The binder covers a patch of β-strands and adjoining loops on a phage tail protein from Bacillales, taking in the target's N-terminus and a nearby stretch rich in prolines and aromatic residues. The binder is a nanobody (VHH) of 124 residues.

Target sequence: MKETFLVKHAVGGRAFIDTGKHPVPYTWEQQGEQWLFSVQMDQPEQIAELLKWKDELNVFVFQEFENEPTRKLWFYVSGDGVQFTEDKGELTIVATSNITYIPDQFSAQ

Starting nanobody: QVQLQESGGGLVQAGDSLRLSCAASGRTDSIYAMGWFRQAPGKEREFVAGIFWDSGWTHYADFVKGRFTISRDNVKNTVYLQMNSLKPEDTAVYYCAAKTQVGSINPEENYDYWGQGTQVTVSS

Structure prediction before any mutation:
Amino acid sequence: MKETFLVKHAVGGRAFIDTGKHPVPYTWEQQGEQWLFSVQMDQPEQIAELLKWKDELNVFVFQEFENEPTRKLWFYVSGDGVQFTEDKGELTIVATSNITYIPDQFSAQ
Amino acid sequence: QVQLQESGGGLVQAGDSLRLSCAASGRTDSIYAMGWFRQAPGKEREFVAGIFWDSGWTHYADFVKGRFTISRDNVKNTVYLQMNSLKPEDTAVYYCAAKTQVGSINPEENYDYWGQGTQVTVSS
Repeated sequence: MKETFLVKHAVGGRAFIDTGKHPVPYTWEQQGEQWLFSVQMDQPEQIAELLKWKDELNVFVFQEFENEPTRKLWFYVSGDGVQFTEDKGELTIVATSNITYIPDQFSAQ
Repeated sequence: QVQLQESGGGLVQAGDSLRLSCAASGRTDSIYAMGWFRQAPGKEREFVAGIFWDSGWTHYADFVKGRFTISRDNVKNTVYLQMNSLKPEDTAVYYCAAKTQVGSINPEENYDYWGQGTQVTVSS
């Protein structure tokens, strides 16, 4: 399975993180009824720009399978769940819900 | 194109330490990350620890709780799992895995190449 992680500005669609174009280390997992993302970031200007717009973020995970439709997950996040820890170089994002979309059911892919 | 060979498994007593090794060969320049997984009898295979190859950034499953340490040797193309304070519930087959595509390191579905596994048995 190939996976792409995206953090985009909700209004203009600008990507702050797009692992399809510029890989960065990340993890994500469900913890109870929430989803926790952890991302290694070390570029101060990129981090500052993401945090400036943290209340207006769209977070996506695309999962591409060999013989199955691409799964697209859209995560609901709020700015309160977006934190950067400088001594760890780590961005954390907490999502409270998601919508899963499978394009073949809508002929959109 | 990437071959993985685990070693270091065995039978130990609770509280003991054990070090697993996984040597990668073939197209090792394509490795993005490596991980350790384990499968206990009657359970599904689960993530233990992962390391991103270039950055050295590591991630651990919650049950590890600082007892295990993943590390790498880029010269030998080898990843290690140092397991300390072993418990009977750590008994499992441990698998080394490599991923060559960008993605998170926890899901086993993200890994392209797998070793044959090495048995770790912890007796009380």

All structures here are computed predictions, and each outcome comes from evaluating the modelled interface rather than from measurement. Numbering runs sequentially along each chain, not by an antibody scheme. Every swap is in the binder, and each candidate is built on and compared with the running best, initially the starting design.

## Candidate 1: Phe52Ile and Val102Ile

Phe52 in CDR2 rests against the target's Pro25 and Tyr26, and Val102 in CDR3 against its Pro23. With both changed to isoleucine, computed binding goes down. The nanobody cannot be placed reliably, so there are no new contacts to read, and neither swap can be blamed alone.

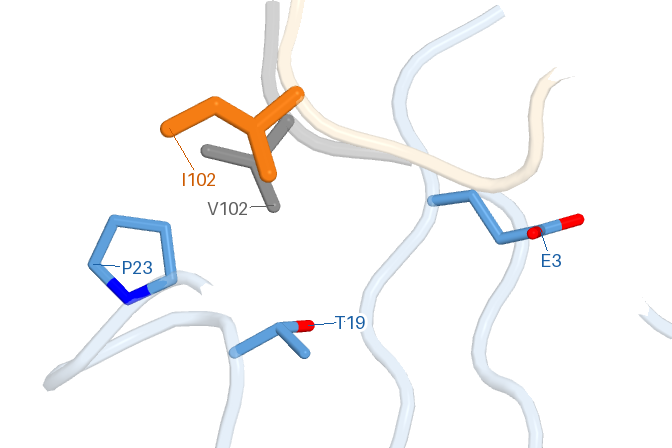
Val102Ile, with the old side chain in gray, the new one in orange, and target residues Glu3, Thr19 and Pro23 in blue. Each close-up shows one of several predicted models, with close polar atoms joined by dashes; a bond that most other predictions lack is treated as absent in the text.

## Candidate 2: Tyr32Gly

Tyr32 in CDR1 only grazes the target's Pro23, Val24 and Pro25. Replacing it with glycine sends computed binding down and leaves the pose uncertain. The ring may supply useful bulk, or glycine may make the loop too flexible.

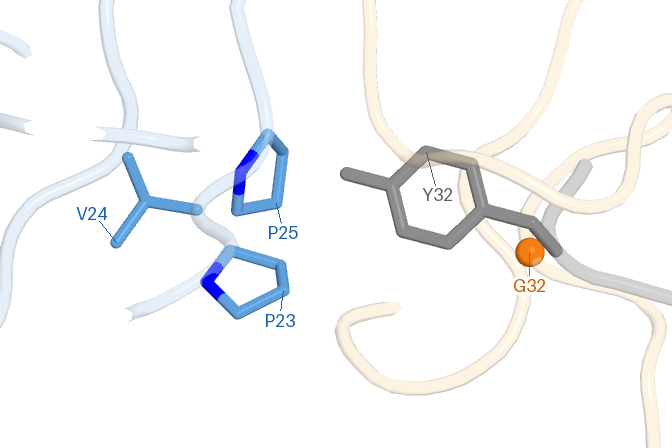
Tyr32Gly beside target residues Pro23, Val24 and Pro25.

## Candidate 3: Phe52Ala and Gly103Tyr

This pair removes the ring lying on the target's Pro25 and Tyr26 and adds one in CDR3, where Gly103 skims target Glu3 and Tyr26. Computed binding goes down, and no dependable pose emerges. Lost packing at 52 and crowding at 103 are both plausible causes.

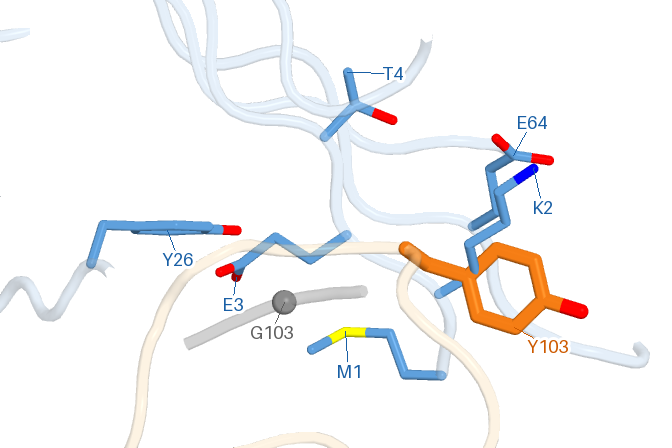
Gly103Tyr laid onto the earlier design's pose, with target residues including Lys2, Glu3 and Tyr26.

## Candidate 4: Glu109Thr

Threonine replaces Glu109, a CDR3 residue that leans on the target's Met1. Computed binding stays about level, so the starting design remains the running best. Thr109 has no lasting contact and binder Val102 leaves target Pro23, while binder Ser104 gains a hydrogen bond to target Glu3 and contact with Thr27. These changes may offset one another.

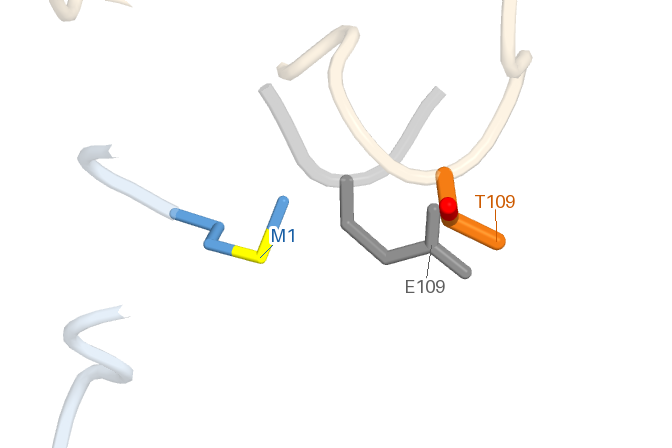
Glu109Thr next to the target's Met1.

## Candidate 5: Tyr32Trp and Ser104Asn

Tyr32, at the fringe of the target's Pro23 to Pro25, becomes tryptophan. Ser104 in CDR3, which hydrogen-bonds to target Glu3 and Tyr26 and sits against the latter, becomes asparagine. Computed binding goes up sharply, and both swaps enter the running best.

Trp32 settles onto the target's Pro23 and Val24. Asn104 keeps the hydrogen bonds made by its own backbone, lies against target Thr27 and Trp28, and hydrogen-bonds to the Trp28 backbone. Binder Phe52 also reaches target Thr27, and binder Trp57 reaches target Glu90. The larger ring probably suits the nonpolar loop and the longer amide the exposed strand backbone, though this candidate cannot separate their contributions.

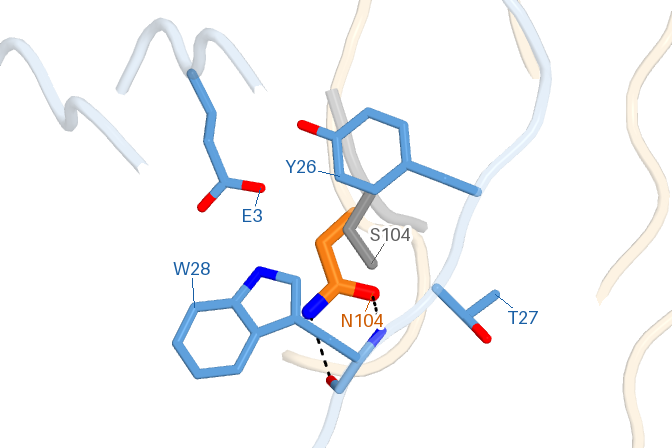
Ser104Asn with target residues Glu3, Tyr26, Thr27 and Trp28.

## Candidate 6: Asp54Asn

Asp54 in CDR2, which has no stable partner on the target, becomes its neutral amide. There is no clear change in computed binding, and the swap is left behind. Asn54 finds no partner either, suggesting that charge matters little here.

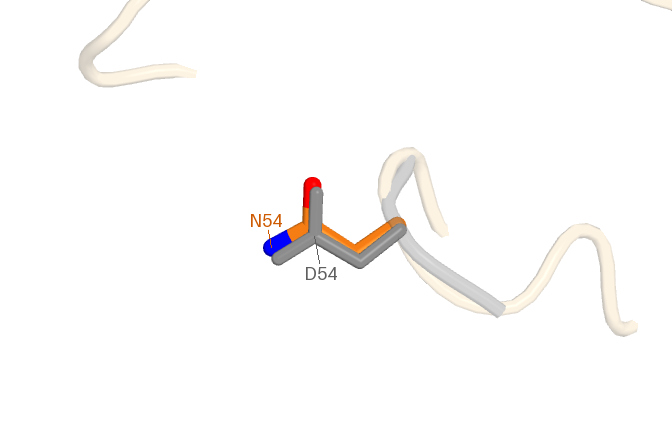
Asp54Asn, with no target residue close enough to draw.

## Candidate 7: Trp32Phe and Val102Lys

Trp32 covers the target's Pro23 and Val24, and Val102 also meets Pro23. When they become phenylalanine and lysine, computed binding goes far down. Phe32 loses steady contact, Lys102 still touches Pro23, and binder Phe52 slips off target Thr27. The smaller ring may fall short, or a charge may be costly against this nonpolar loop.

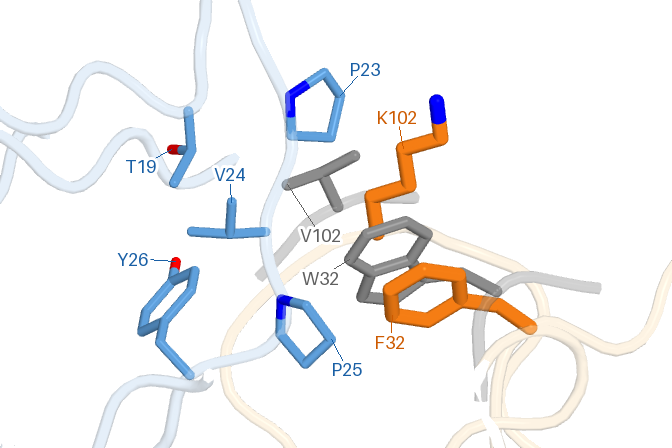
Val102Lys and Trp32Phe with target residues Thr19, Pro23, Val24, Pro25 and Tyr26.

## Candidate 8: Asn110Tyr

Tyrosine takes the place of Asn110, which brushes the target's Met1 from CDR3. Computed binding hardly moves, and the running best stands. Tyr110 does lie against target Met1 and Glu3 and hydrogen-bonds to Glu3 and Gln63. Such bonds may only repay the cost of taking polar groups out of water.

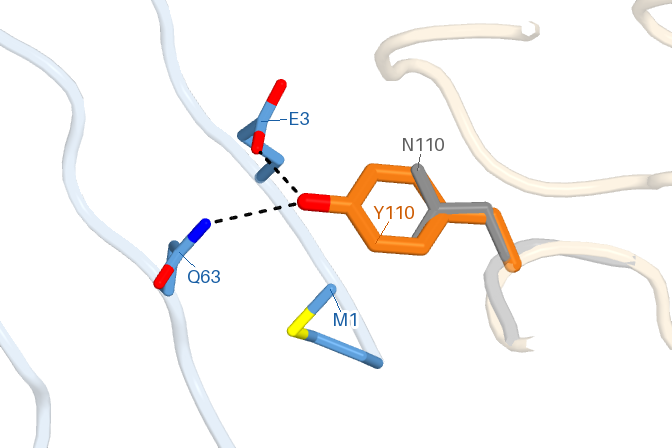
Asn110Tyr with target residues Met1, Glu3 and Gln63.

## Candidate 9: Phe52Arg and Asn106Phe

Phe52, now spanning the target's Pro25 to Thr27, becomes arginine. Asn106 in CDR3, hydrogen-bonded to the backbone of target Trp28, becomes phenylalanine. Computed binding goes down steeply, with no trustworthy pose. Either swap could be responsible: one puts a charge on a largely nonpolar surface, and the other removes a side chain able to hydrogen-bond.

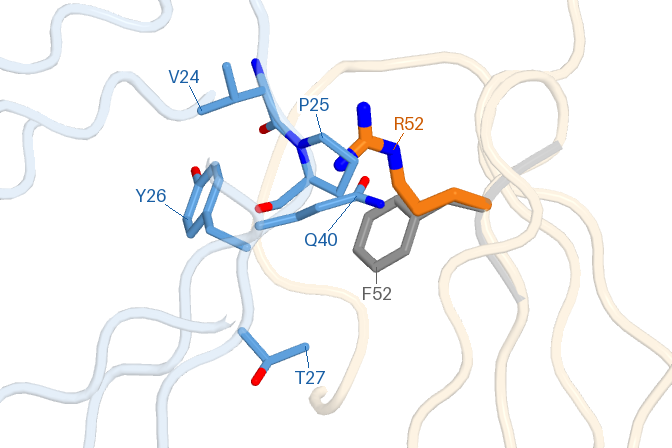
Phe52Arg laid onto the earlier design's pose, with target residues Val24, Pro25, Tyr26, Thr27 and Gln40.

## Candidate 10: Trp57His

Trp57 in CDR2 spreads over the target's Pro25, Tyr26, Ser38, Val39, Gln40 and Glu90. Histidine here brings computed binding down. It touches only Gln40, and binder Ser55 loses its hydrogen bond to that residue. The ring is probably too small or too polar to cover the patch.

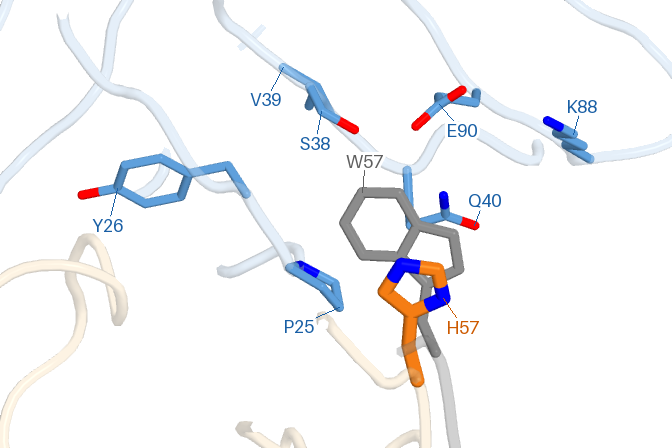
Trp57His with target residues including Pro25, Tyr26, Gln40 and Glu90.

## Candidate 11: Glu108Ala

Glu108 in CDR3 makes no consistent contact with the target and is trimmed to alanine. Computed binding goes up, making this the running best. The contacts do not explain why: Ala108 is equally detached, and binder Phe52 loses its contact with target Thr27. Less repulsion from a glutamate-rich site is one possibility.

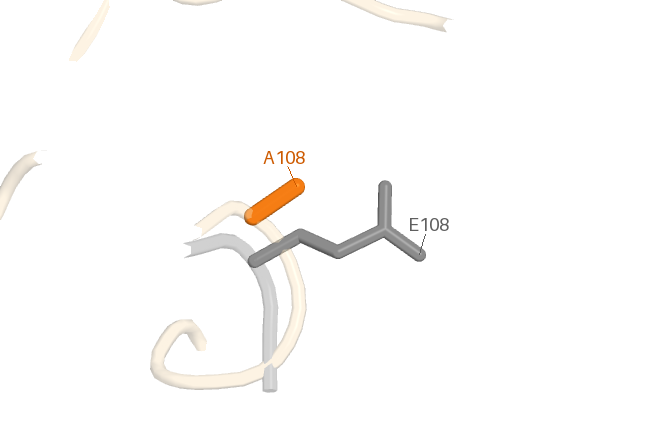
Glu108Ala, with no target residue near enough to show.

## Candidate 12: Phe52Lys

Lysine alone replaces the Phe52 ring that lies on the target's Pro25 and Tyr26. Computed binding goes down a long way. Lys52 keeps only Pro25, and binder Asn106 loses its bond to the target's Trp28 backbone, although binder Asn104 and Ile105 pick up contacts with target Tyr26. A flexible, charged chain seems a poor substitute for a flat ring.

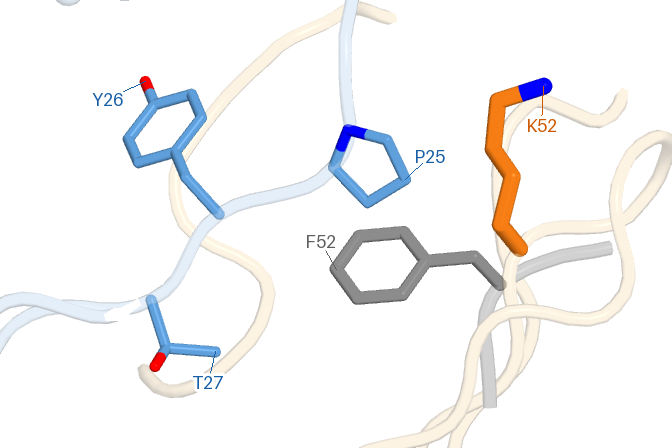
Phe52Lys with target residues Pro25, Tyr26 and Thr27.

## Candidate 13: Asn104Ser and Ile105Leu

Asn104, which engages the target's Glu3, Thr27 and Trp28, reverts to serine, while Ile105, also against Thr27, becomes leucine. The pair takes computed binding sharply down. Leu105 retains Thr27, but Ser104 contacts only target Glu3 and Tyr26. Binder Asn106 trades its bond to target Trp28 for one to Glu29, and binder Asp62 loses one to target Gln31. A looser hold around Trp28 is a likely cause, though the swaps are not separated here.

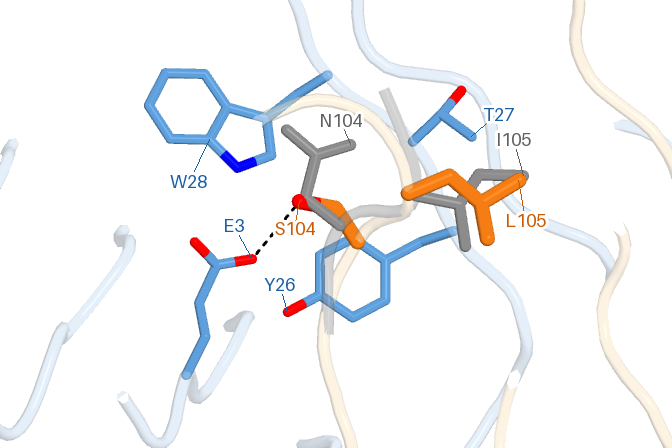
Asn104Ser and Ile105Leu with target residues Glu3, Tyr26, Thr27 and Trp28.

## Candidate 14: Asn104Ser

The same reversion is made alone, removing the amide that lies along the target's Thr27 and Trp28. Again computed binding goes far down, which isolates the importance of Asn104. Serine still hydrogen-bonds to the Trp28 backbone, but rests on target Tyr26 instead of Thr27 and Trp28, and binder Asn106 loses its own bond to Trp28. Asparagine's advantage therefore seems to lie in packing and in positioning the loop.

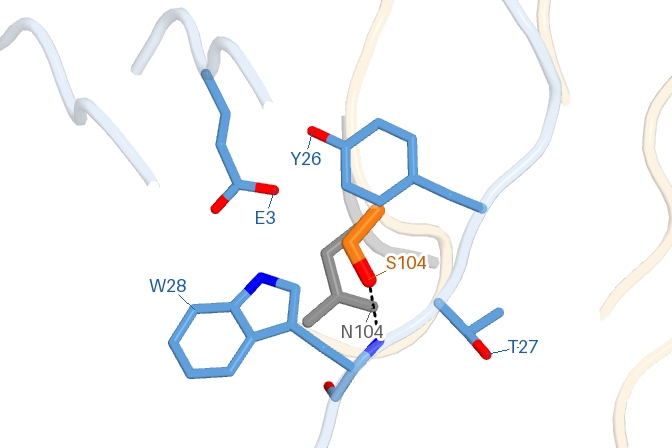
Asn104Ser beside target residues Glu3, Tyr26, Thr27 and Trp28.

## Candidate 15: Phe52Ile

Phe52, on the target's Pro25 and Tyr26, becomes isoleucine with no accompanying swap. Computed binding goes down heavily. Ile52 misses Tyr26, which binder Asn104 now touches. Binder Trp32 comes away from target Pro23 and Val24, and binder Trp57 from target Glu90. Being nonpolar is apparently not enough, and the ring's shape may help seat the neighbouring loops.

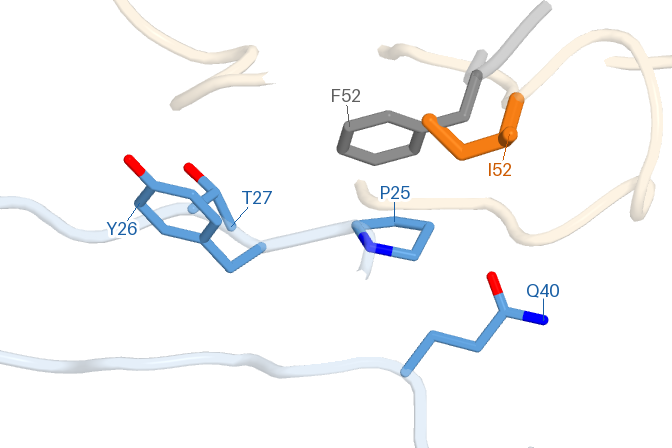
Phe52Ile with target residues Pro25, Tyr26, Thr27 and Gln40.

## Candidate 16: Asp29Phe and Asn110Tyr

Asp29 in CDR1, without a regular target contact, becomes phenylalanine, and Asn110, just reaching target Met1, becomes tyrosine. Together they push computed binding down. Phe29 finds no partner, while Tyr110 meets Met1 and hydrogen-bonds to target Glu3 and Gln63. The contacts do not explain the loss. Since Asn110Tyr was neutral earlier, a disturbance of CDR1 by Asp29Phe is a reasonable guess.

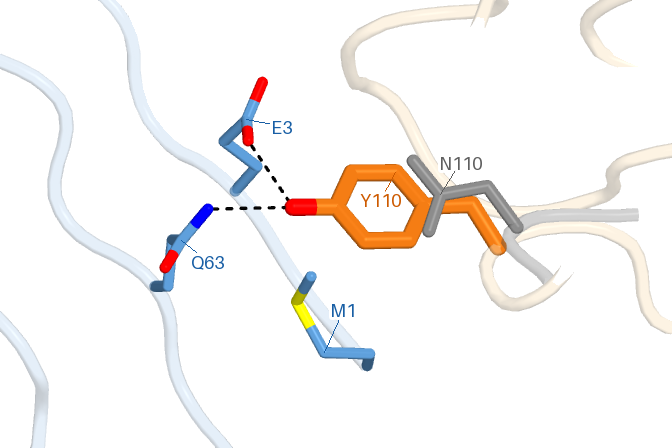
Asn110Tyr beside target residues Met1, Glu3 and Gln63.

## Candidate 17: Pro107His and Asn110Tyr

Histidine replaces Pro107, a CDR3 residue with no settled target contact, and tyrosine again replaces Asn110 at the edge of target Met1. Computed binding goes up, and the running best takes both swaps.

His107 makes no steady contact, and Tyr110 rests on Met1 without its earlier hydrogen bonds. The binder's Trp32, Phe52 and Trp57 gain the target's Pro25, Thr27 and Tyr26 respectively, while binder Asp62 loses its bond to target Gln31. Removing proline may let CDR3 relax and the rings sit closer, but Pro107His is never tested alone.

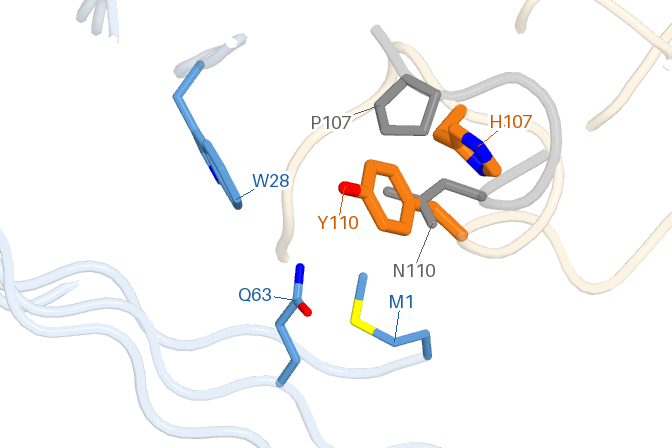
Asn110Tyr and Pro107His with target residues Met1, Trp28 and Gln63.

## Candidate 18: Trp57Phe

Trp57, covering the target's Pro25, Tyr26, Ser38 to Gln40 and Glu90, shrinks to phenylalanine. Computed binding is essentially unchanged, so tryptophan stays. Phe57 keeps Pro25 and Gln40, while binder Ser55 loses its bond to Gln40. Histidine, in an earlier background, lost both that bond and Pro25, suggesting that a nonpolar ring on Pro25 is what counts.

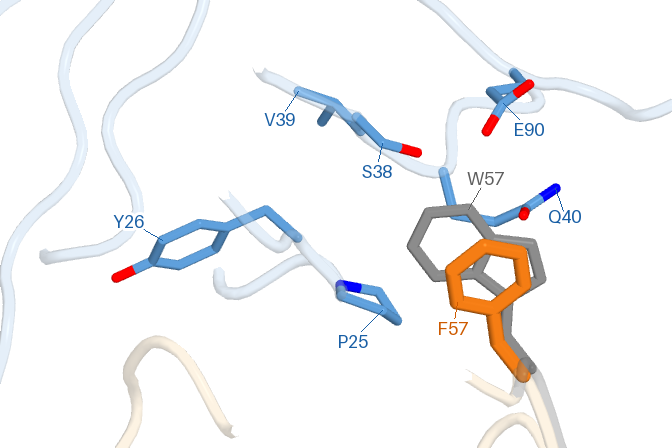
Trp57Phe with target residues Pro25, Tyr26, Ser38, Val39, Gln40 and Glu90.

## The resulting design

Candidate 17 is the overall best, carrying Tyr32Trp, Ser104Asn, Pro107His, Glu108Ala and Asn110Tyr. Its computed binding is far above that of the start, and its interface is predicted with confidence.

Final sequence: QVQLQESGGGLVQAGDSLRLSCAASGRTDSIWAMGWFRQAPGKEREFVAGIFWDSGWTHYADFVKGRFTISRDNVKNTVYLQMNSLKPEDTAVYYCAAKTQVGNINHAEYYDYWGQGTQVTVSS

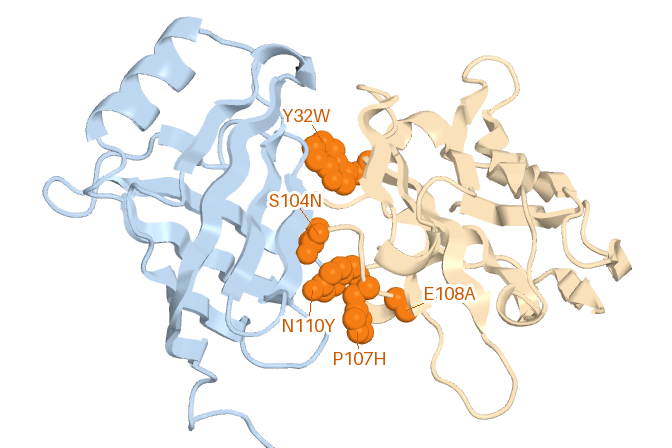
The whole final complex, with the target in pale blue, the binder in pale orange, and side chains that differ from the start as orange spheres.

## What this target wants

The predictions favor aromatic cover over the target's Pro23 to Thr27. Binder position 52 does best with phenylalanine, as both isoleucine and lysine cost much computed binding. Position 57 accepts tryptophan or phenylalanine. Tryptophan looks preferable at 32, although it is only compared with other rings alongside a second swap.

In CDR3, the models favor asparagine at 104, packed against the target's Thr27 and Trp28, with binder Asn106 also bonding to the Trp28 backbone. Alanine is preferred to glutamate at 108, and His107 with Tyr110 helps as a pair, so positions without direct contacts deserve attention too.

The predictions argue against charged or non-aromatic residues at binder position 52, glycine at 32, histidine at 57 and serine at 104. Extra hydrogen bonds around the target's N-terminus do not by themselves raise computed binding.